A valine on an exposed helix marks the binding site on this Rrf2 family transcriptional regulator from Leptospira, with basic side chains and a glycine-rich loop nearby.

Target sequence: MSIPSRYSIAIHVLSLIRTEGGEDVTSQLMANSIGTNAVVIRGILGKLKKAGLVKTRQGVPGAKLARCPEEIRLLEVYKAVESSEELFSIHAKADPKCEVGKRIQGALVRIFQDAQKALEEKLNDFTLAHVLLNIEEEKKKGA

Starting minibinder, 77 residues: SSPESLERLRRLIEFILEIMRANEDFEEALAEYPEQARIFREYENSPEFEEAMRLWDQYDDDEEFLAAFDAFLARHA

Predicted structure:
Amino acid sequence: MSIPSRYSIAIHVLSLIRTEGGEDVTSQLMANSIGTNAVVIRGILGKLKKAGLVKTRQGVPGAKLARCPEEIRLLEVYKAVESSEELFSIHAKADPKCEVGKRIQGALVRIFQDAQKALEEKLNDFTLAHVLLNIEEEKKKGA
Amino acid sequence: SSPESLERLRRLIEFILEIMRANEDFEEALAEYPEQARIFREYENSPEFEEAMRLWDQYDDDEEFLAAFDAFLARHA
Repeated sequence: MSIPSRYSIAIHVLSLIRTEGGEDVTSQLMANSIGTNAVVIRGILGKLKKAGLVKTRQGVPGAKLARCPEEIRLLEVYKAVESSEELFSIHAKADPKCEVGKRIQGALVRIFQDAQKALEEKLNDFTLAHVLLNIEEEKKKGA
Repeated sequence: SSPESLERLRRLIEFILEIMRANEDFEEALAEYPEQARIFREYENSPEFEEAMRLWDQYDDDEEFLAAFDAFLARHA
């Protein structure tokens, strides 16, 4: 059983803010589009605001992008909502008396670091603008 | 909605704010607290919960949000 992806939900939130923008875009409206609850959306909005990707004004409902979609890299979104997560983690309590157990962390660390770096480099190749363009292409297929 | 129903909702809102202040994952918190999860599932689509979320969108400060929500609840008690 997996939980819903914070990363894909965050990208969906940013897309809605761009396309539906204005004071009427509420956490509940976004939750309905995404298929989650408003509490999850509020939590993600907080992380996006802290990362400087969205901004709000006191007393005005809704959010706006803090930068143009072409300037918002998908890596930044990943770091905003998954900053404490790495793709792989290494178990901490391997038996130090076992020849494999005492060496497994050292054997894996560089491999996992390289995999993480490749993931991040790829996410840095794409922006929110690419996502928005892909959405428009999908509309053409369904029209 | 009954006074008891609104009181359960008020407590649920406080629970949600506690989870957010602790910077905890809400879905994981619901898994850890089955009674709160049941209450959340009961009320999450109610008009009163939708109003709470609407008010929460308007206030940066939890105390101002709770004051506004309490005023709403008083009108509907």

That valine, target Val39, meets binder Ile16, Phe26, Met53 and Trp56. Binder Asp25 forms a salt bridge with target Arg6, and binder Asp57 hydrogen-bonds to target Ser27. Every structure here, and every gain, loss or tie, is computed rather than measured. Residues belong to the binder unless marked as the target's.

## Candidate 1: Ile19 and Glu27

With alanine in place of Ile19 and proline in place of Glu27, predicted binding is essentially unchanged. Position 19, in helix 1, has no steady target contact either way. In helix 2, Pro27 gives up the glutamate's hydrogen bond to target Asn37 but still rests against target Val40, suggesting that the bond is dispensable. The starting sequence remains the working design.

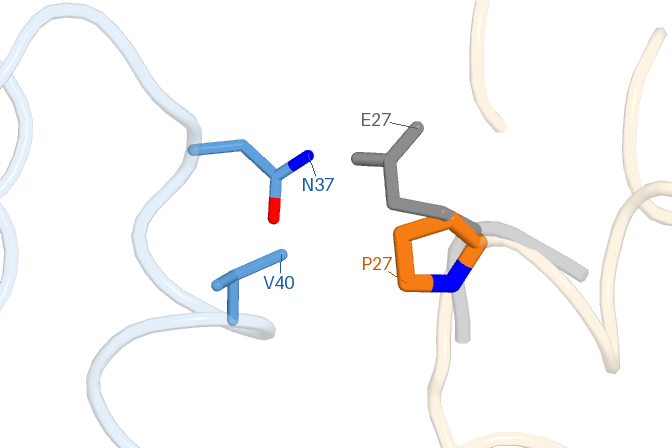
Proline in place of Glu27 beside target Asn37 and Val40, with the old side chain gray, the new one orange and target residues blue. Throughout, dashed lines are the polar contacts of just the one model drawn; the discussion ignores those that don't recur across predictions.

## Candidate 2: Phe26

Glutamine in place of Phe26 makes a far poorer predicted binder. The helix 2 ring lies against target Val39, and a polar amide probably suits that nonpolar surface badly. No reliable binding pose emerges, so the new contacts are unknown.

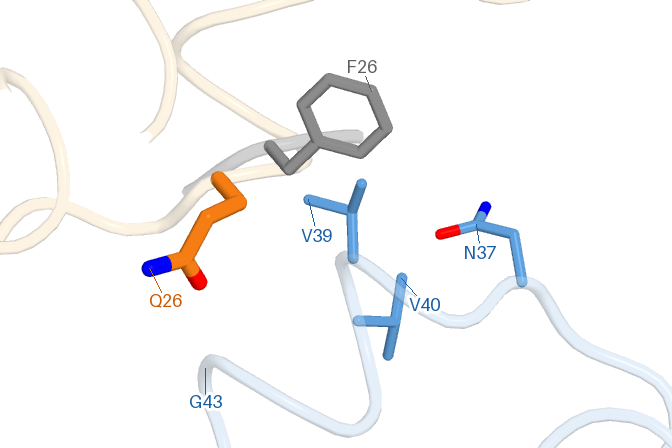
Glutamine in place of Phe26, with target Asn37, Val39, Val40 and Gly43.

## Candidate 3: Glu28 and Trp56

Aspartate in place of Glu28 and phenylalanine in place of Trp56 are together expected to reduce affinity. Asp28 gains a salt bridge to target Arg6. In helix 4, Phe56 keeps the contacts with target Arg42 but no longer reaches target Val39. The smaller ring may be responsible, though neither swap is tested alone.

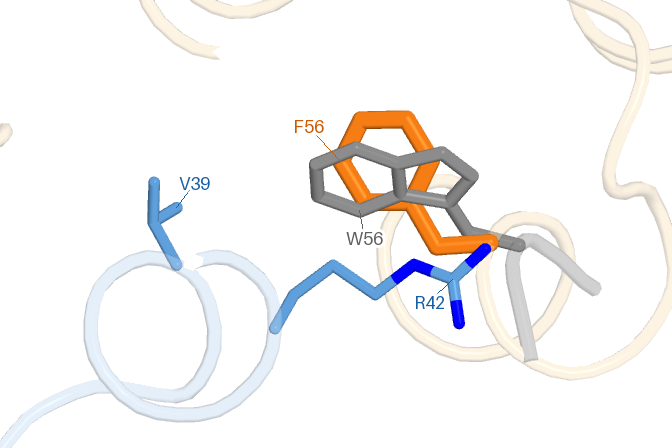
Phenylalanine in place of Trp56, with target Val39 and Arg42.

## Candidate 4: Phe26

Tyrosine in place of Phe26 leaves the modelled interface about as good as before. The ring still covers target Val39, and Glu28 picks up a salt bridge to target Arg6. A hydroxyl seems tolerable while the aromatic ring remains, but the working design keeps phenylalanine.

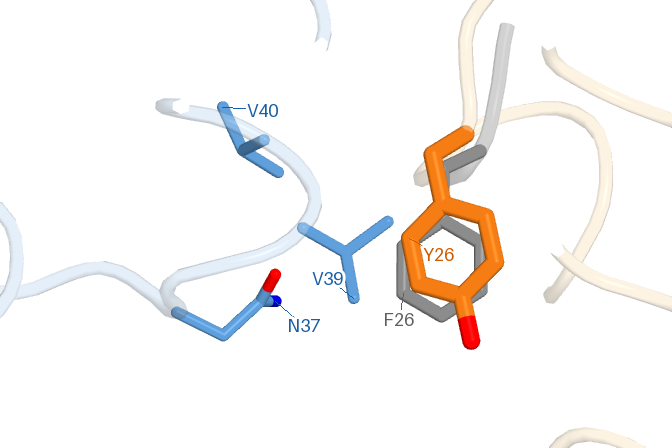
Tyrosine in place of Phe26, near target Asn37, Val39 and Val40.

## Candidate 5: Asn23 and Gln58

With glycine in place of Asn23 and alanine in place of Gln58, the modelled interface improves. Loop position 23 loses only a glancing contact with target Lys47. In helix 4, where glutamine merely grazes target Gly59, Ala58 makes a backbone-to-backbone hydrogen bond with it and nestles against both it and target Pro61. Asp57 also reaches that proline, and Asp60 gains a backbone hydrogen bond with target Gln58. A shorter side chain may let the target loop come closer, although the credit cannot be divided. Both swaps enter the working design.

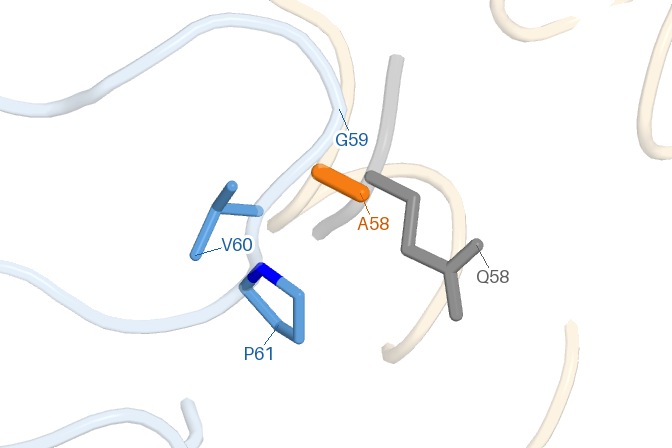
Alanine in place of binder Gln58, beside target Gly59, Val60 and Pro61.

## Candidate 6: Asp25 and Trp56

Asparagine in place of Asp25, with methionine in place of Trp56, gives a poorer predicted binder. Neutralizing loop position 25 reduces its salt bridge with target Arg6 to a faint touch. Met56 preserves the packing and backbone hydrogen bond with target Arg42, which Met20 now also meets. The lost charge, the lost ring or both could explain the decline.

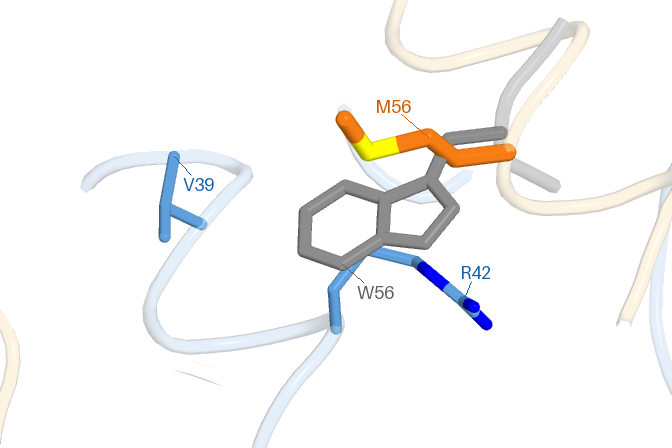
Methionine in place of Trp56, with target Val39 and Arg42.

## Candidate 7: Ala58

Threonine in place of Ala58 is expected to enhance affinity. It retains the backbone bond and packing with target Gly59, though in this model neither it nor Asp57 touches target Pro61, and Glu64 loses a hydrogen bond to target Gln58. Meanwhile Met20 settles against target Gly43, and Asp57 against target Thr26. The small branched side chain may adjust how the binder sits. Thr58 joins the working design.

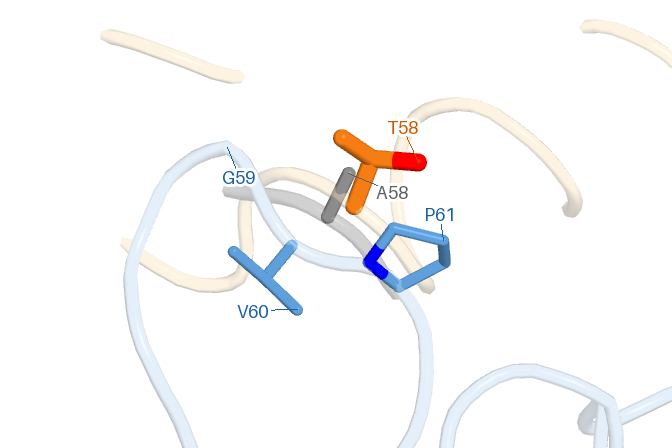
Threonine in place of Ala58, beside target Gly59, Val60 and Pro61.

## Candidate 8: Thr58

With methionine in place of Thr58, the modelled interface deteriorates. Met58 keeps the bond to target Gly59 and reaches target Pro61, but Met20 leaves target Gly43 and Asp57 leaves target Thr26. Although other contacts return, a long, flexible side chain appears to seat the binder less well.

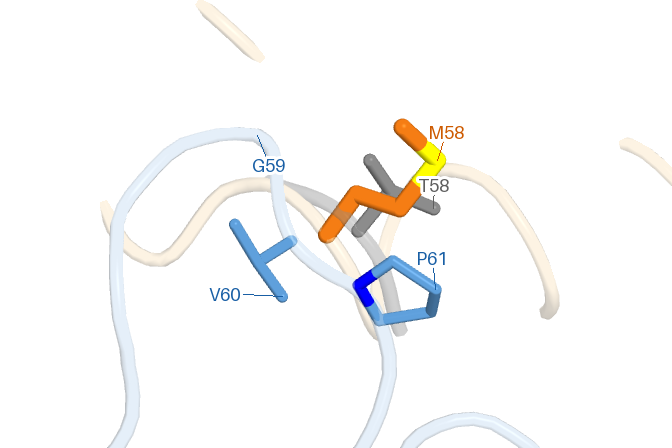
Methionine in place of Thr58, beside target Gly59, Val60 and Pro61.

## Candidate 9: Phe40

Leucine in place of Phe40 is expected to reduce affinity sharply. From helix 3, phenylalanine leans on target Asn37, which leucine scarcely reaches. Added packing by Met53 and Trp56 on target Val39 does not compensate, so the ring's size and shape probably matter beyond its hydrophobicity.

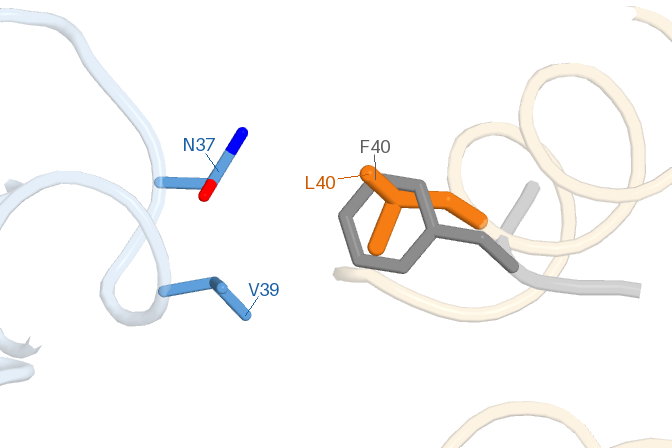
Leucine in place of Phe40, with target Asn37 and Val39.

## Candidate 10: Asp25 and Glu27

Glutamate in place of Asp25 and proline in place of Glu27 yield a better predicted binder. Longer by a methylene, Glu25 keeps the salt bridge to target Arg6, lies along that side chain and also pairs with target Lys47. Pro27 maintains contact with target Val40, and Glu28 gains a bridge to target Arg6. Proline's neutral showing in candidate 1 points toward the longer acid as the cause, without isolating it. The working design takes both swaps.

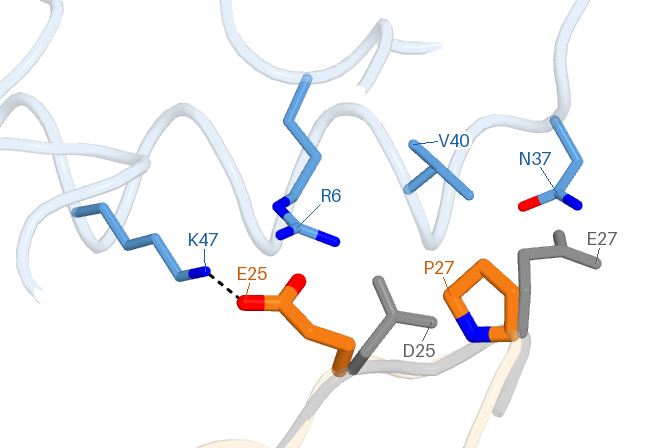
Glutamate in place of Asp25 and proline in place of Glu27, with target Arg6, Asn37, Val40 and Lys47.

## Candidate 11: Glu50 and Thr58

With tyrosine in place of Glu50 and alanine in place of Thr58, the modelled interface deteriorates greatly. Tyr50 adds a contact from helix 4 to target Gln28, and Ala58 keeps threonine's contacts. However, Asp57 loses its backbone bond to target Gly62, and Asp60 loses packing on target Thr56 and a hydrogen bond to target Gln58. This suggests a looser hold on the target loop.

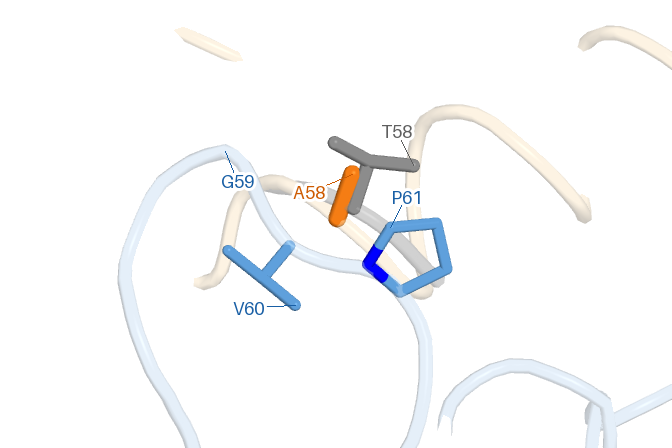
Alanine in place of Thr58, beside target Gly59, Val60 and Pro61.

## Candidate 12: Tyr33

Aspartate in place of Tyr33 is a swap expected to reduce affinity. Neither residue at this loop position steadily touches the target, so direct contacts offer no explanation. The effect may be indirect, as Glu28 parts from target Arg6, Asp57 from target Gly62 and Asp60 from target Thr56.

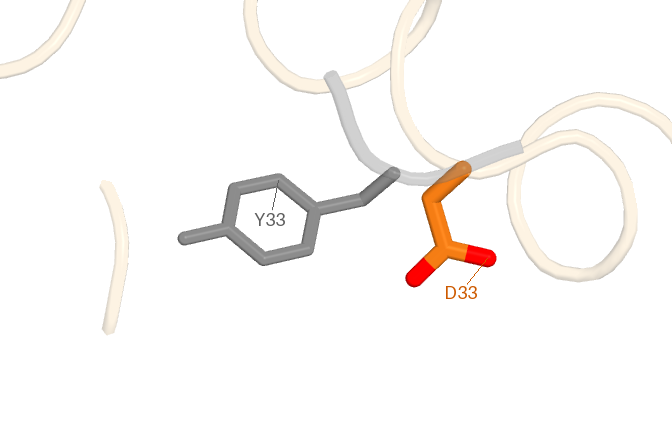
Aspartate in place of Tyr33, with no target residue near enough to draw.

## Candidate 13: Gln36 and Thr58

Leucine in place of Gln36, with alanine in place of Thr58, makes a much poorer predicted binder. Position 36, in helix 3, has no steady target contact before or after. Ala58 loses target Pro61, while Asp57, Tyr59 and Asp60 each surrender a contact with the same loop. Candidate 7 favors threonine over alanine, but leucine may share the blame.

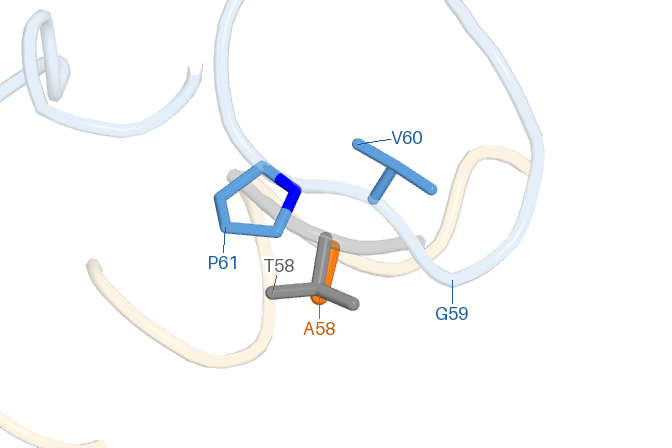
Alanine in place of Thr58, with target Gly59, Val60 and Pro61.

## Candidate 14: Tyr43 and Thr58

Histidine in place of Tyr43 and alanine in place of Thr58 are expected to reduce affinity greatly. Neither residue at position 43, in helix 3, engages the target steadily. Ala58 again misses target Pro61, Asp57 loses target Thr26 and Gly62, and Tyr59 leaves target Gly59. Weaker loop contacts recur with alanine, though its partner swaps could also disturb the binder's fold.

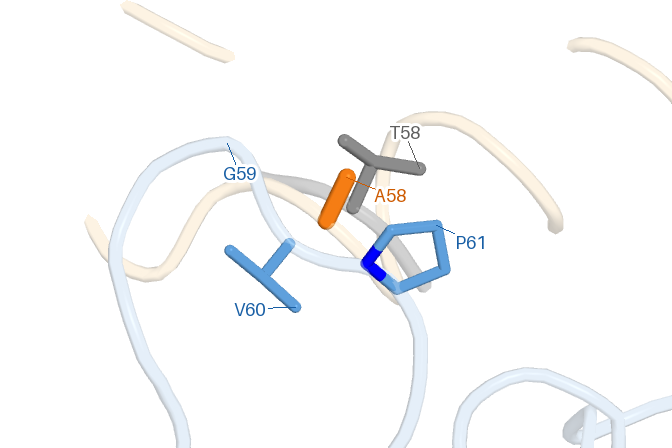
Alanine in place of Thr58, near target Gly59, Val60 and Pro61.

## Candidate 15: Glu25 and Glu28

With lysine in place of Glu25 and methionine in place of Glu28, the modelled interface deteriorates severely. Lys25 still touches target Arg6, but the salt bridges from these positions to target Arg6 and Lys47 vanish, and Met28 finds no steady partner. This basic patch probably repels lysine, and a new bridge from Asp60 to target Arg42 does not offset the loss.

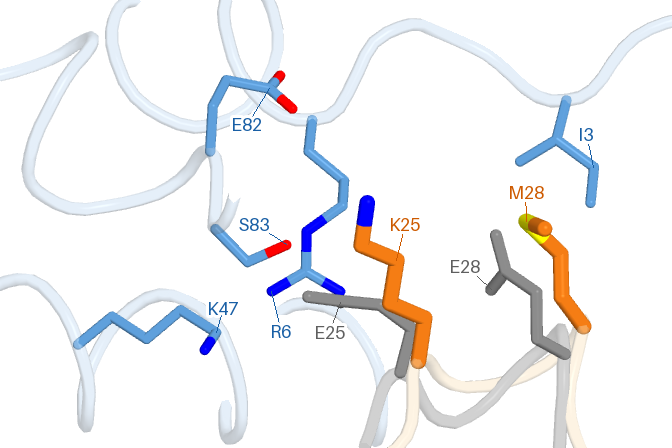
Lysine in place of Glu25 and methionine in place of Glu28, with target residues including Arg6 and Lys47.

## Candidate 16: Met20 and Asp57

Glutamate in place of Met20 and tyrosine in place of Asp57 produce a far poorer predicted binder. In the working design, Met20 covers target Gly43, while Asp57 hydrogen-bonds to target Ser27 and Gly62 and pairs with target Arg42. The candidate cannot be placed reliably on the target. Burying a charge at position 20 or forcing a bulky ring into the aspartate's polar network could each account for that.

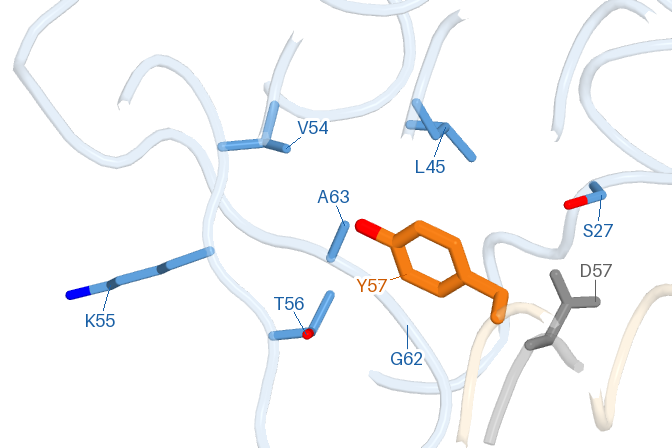
Tyrosine in place of Asp57, with target residues including Ser27, Thr56 and Gly62.

## Candidate 17: Phe26

Leucine in place of Phe26 is expected to reduce affinity substantially. It still touches target Val39, yet Asp57 loses target Thr26 and Gly62, and Tyr59 loses target Gly59. Given the tyrosine and glutamine results, an aromatic ring here seems to help position the whole binder.

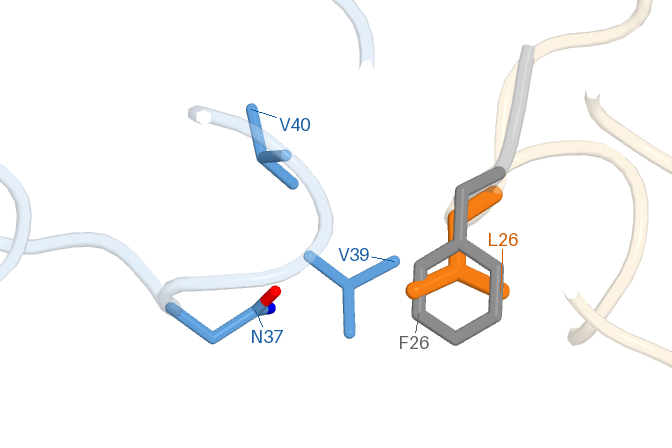
Leucine in place of Phe26, near target Asn37, Val39 and Val40.

## Candidate 18: Trp56 and Glu64

With aspartate in place of Trp56 and asparagine in place of Glu64, the modelled interface deteriorates steeply. Asp56 gains a salt bridge to target Arg42, but Asn64, in helix 5, only brushes target Gln58, which glutamate rests against. Asp57, Tyr59 and Asp60 also lose loop contacts. A charge pair may be no substitute for tryptophan's bulk, though either swap could contribute.

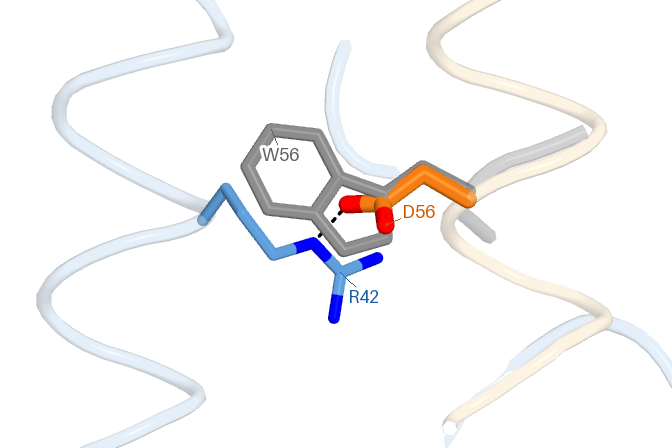
Aspartate in place of Trp56, beside target Arg42.

## The resulting design

Candidate 10 is the best overall and a far better predicted binder than the start, with a confidently modelled interface. It carries Gly23, Glu25, Pro27 and Thr58.

Final sequence: SSPESLERLRRLIEFILEIMRAGEEFPEALAEYPEQARIFREYENSPEFEEAMRLWDTYDDDEEFLAAFDAFLARHA

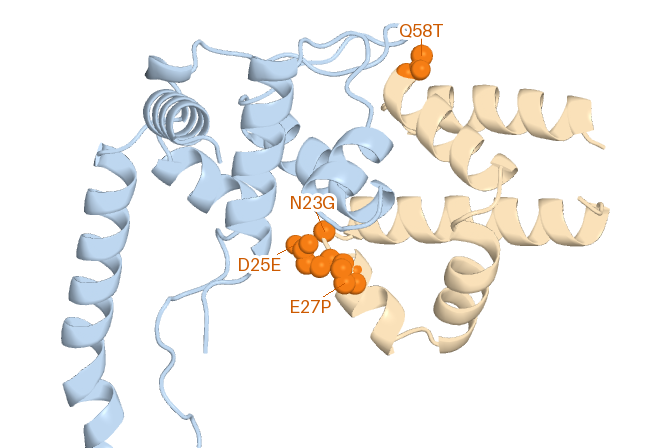
The final complex, with the target pale blue, the binder pale orange and side chains that differ from the start as orange spheres.

## What this target wants

The predictions favor nonpolar cover for the helix around target Val39, supplied by Ile16, Met20, Phe49, Met53 and an aromatic ring at position 26. They prefer phenylalanine at 40 against target Asn37 and probably tryptophan at 56 against target Arg42, although that tryptophan is only ever replaced alongside another swap.

Around this core, they favor acids at 25 and 28 facing target Arg6, with glutamate at 25 also reaching target Lys47. Asp57 links target Ser27, Arg42 and Gly62, while a compact threonine at 58 and its neighbors Tyr59, Asp60 and Asp61 hold the target loop, partly through backbone hydrogen bonds.

The predictions disfavor leucine at 26 or 40, glutamine at 26, methionine or alanine in place of Thr58, and aspartate at 33, even though it lies off the interface. On the evidence of paired swaps, they also argue against removing the acids at 25, 28 and 57.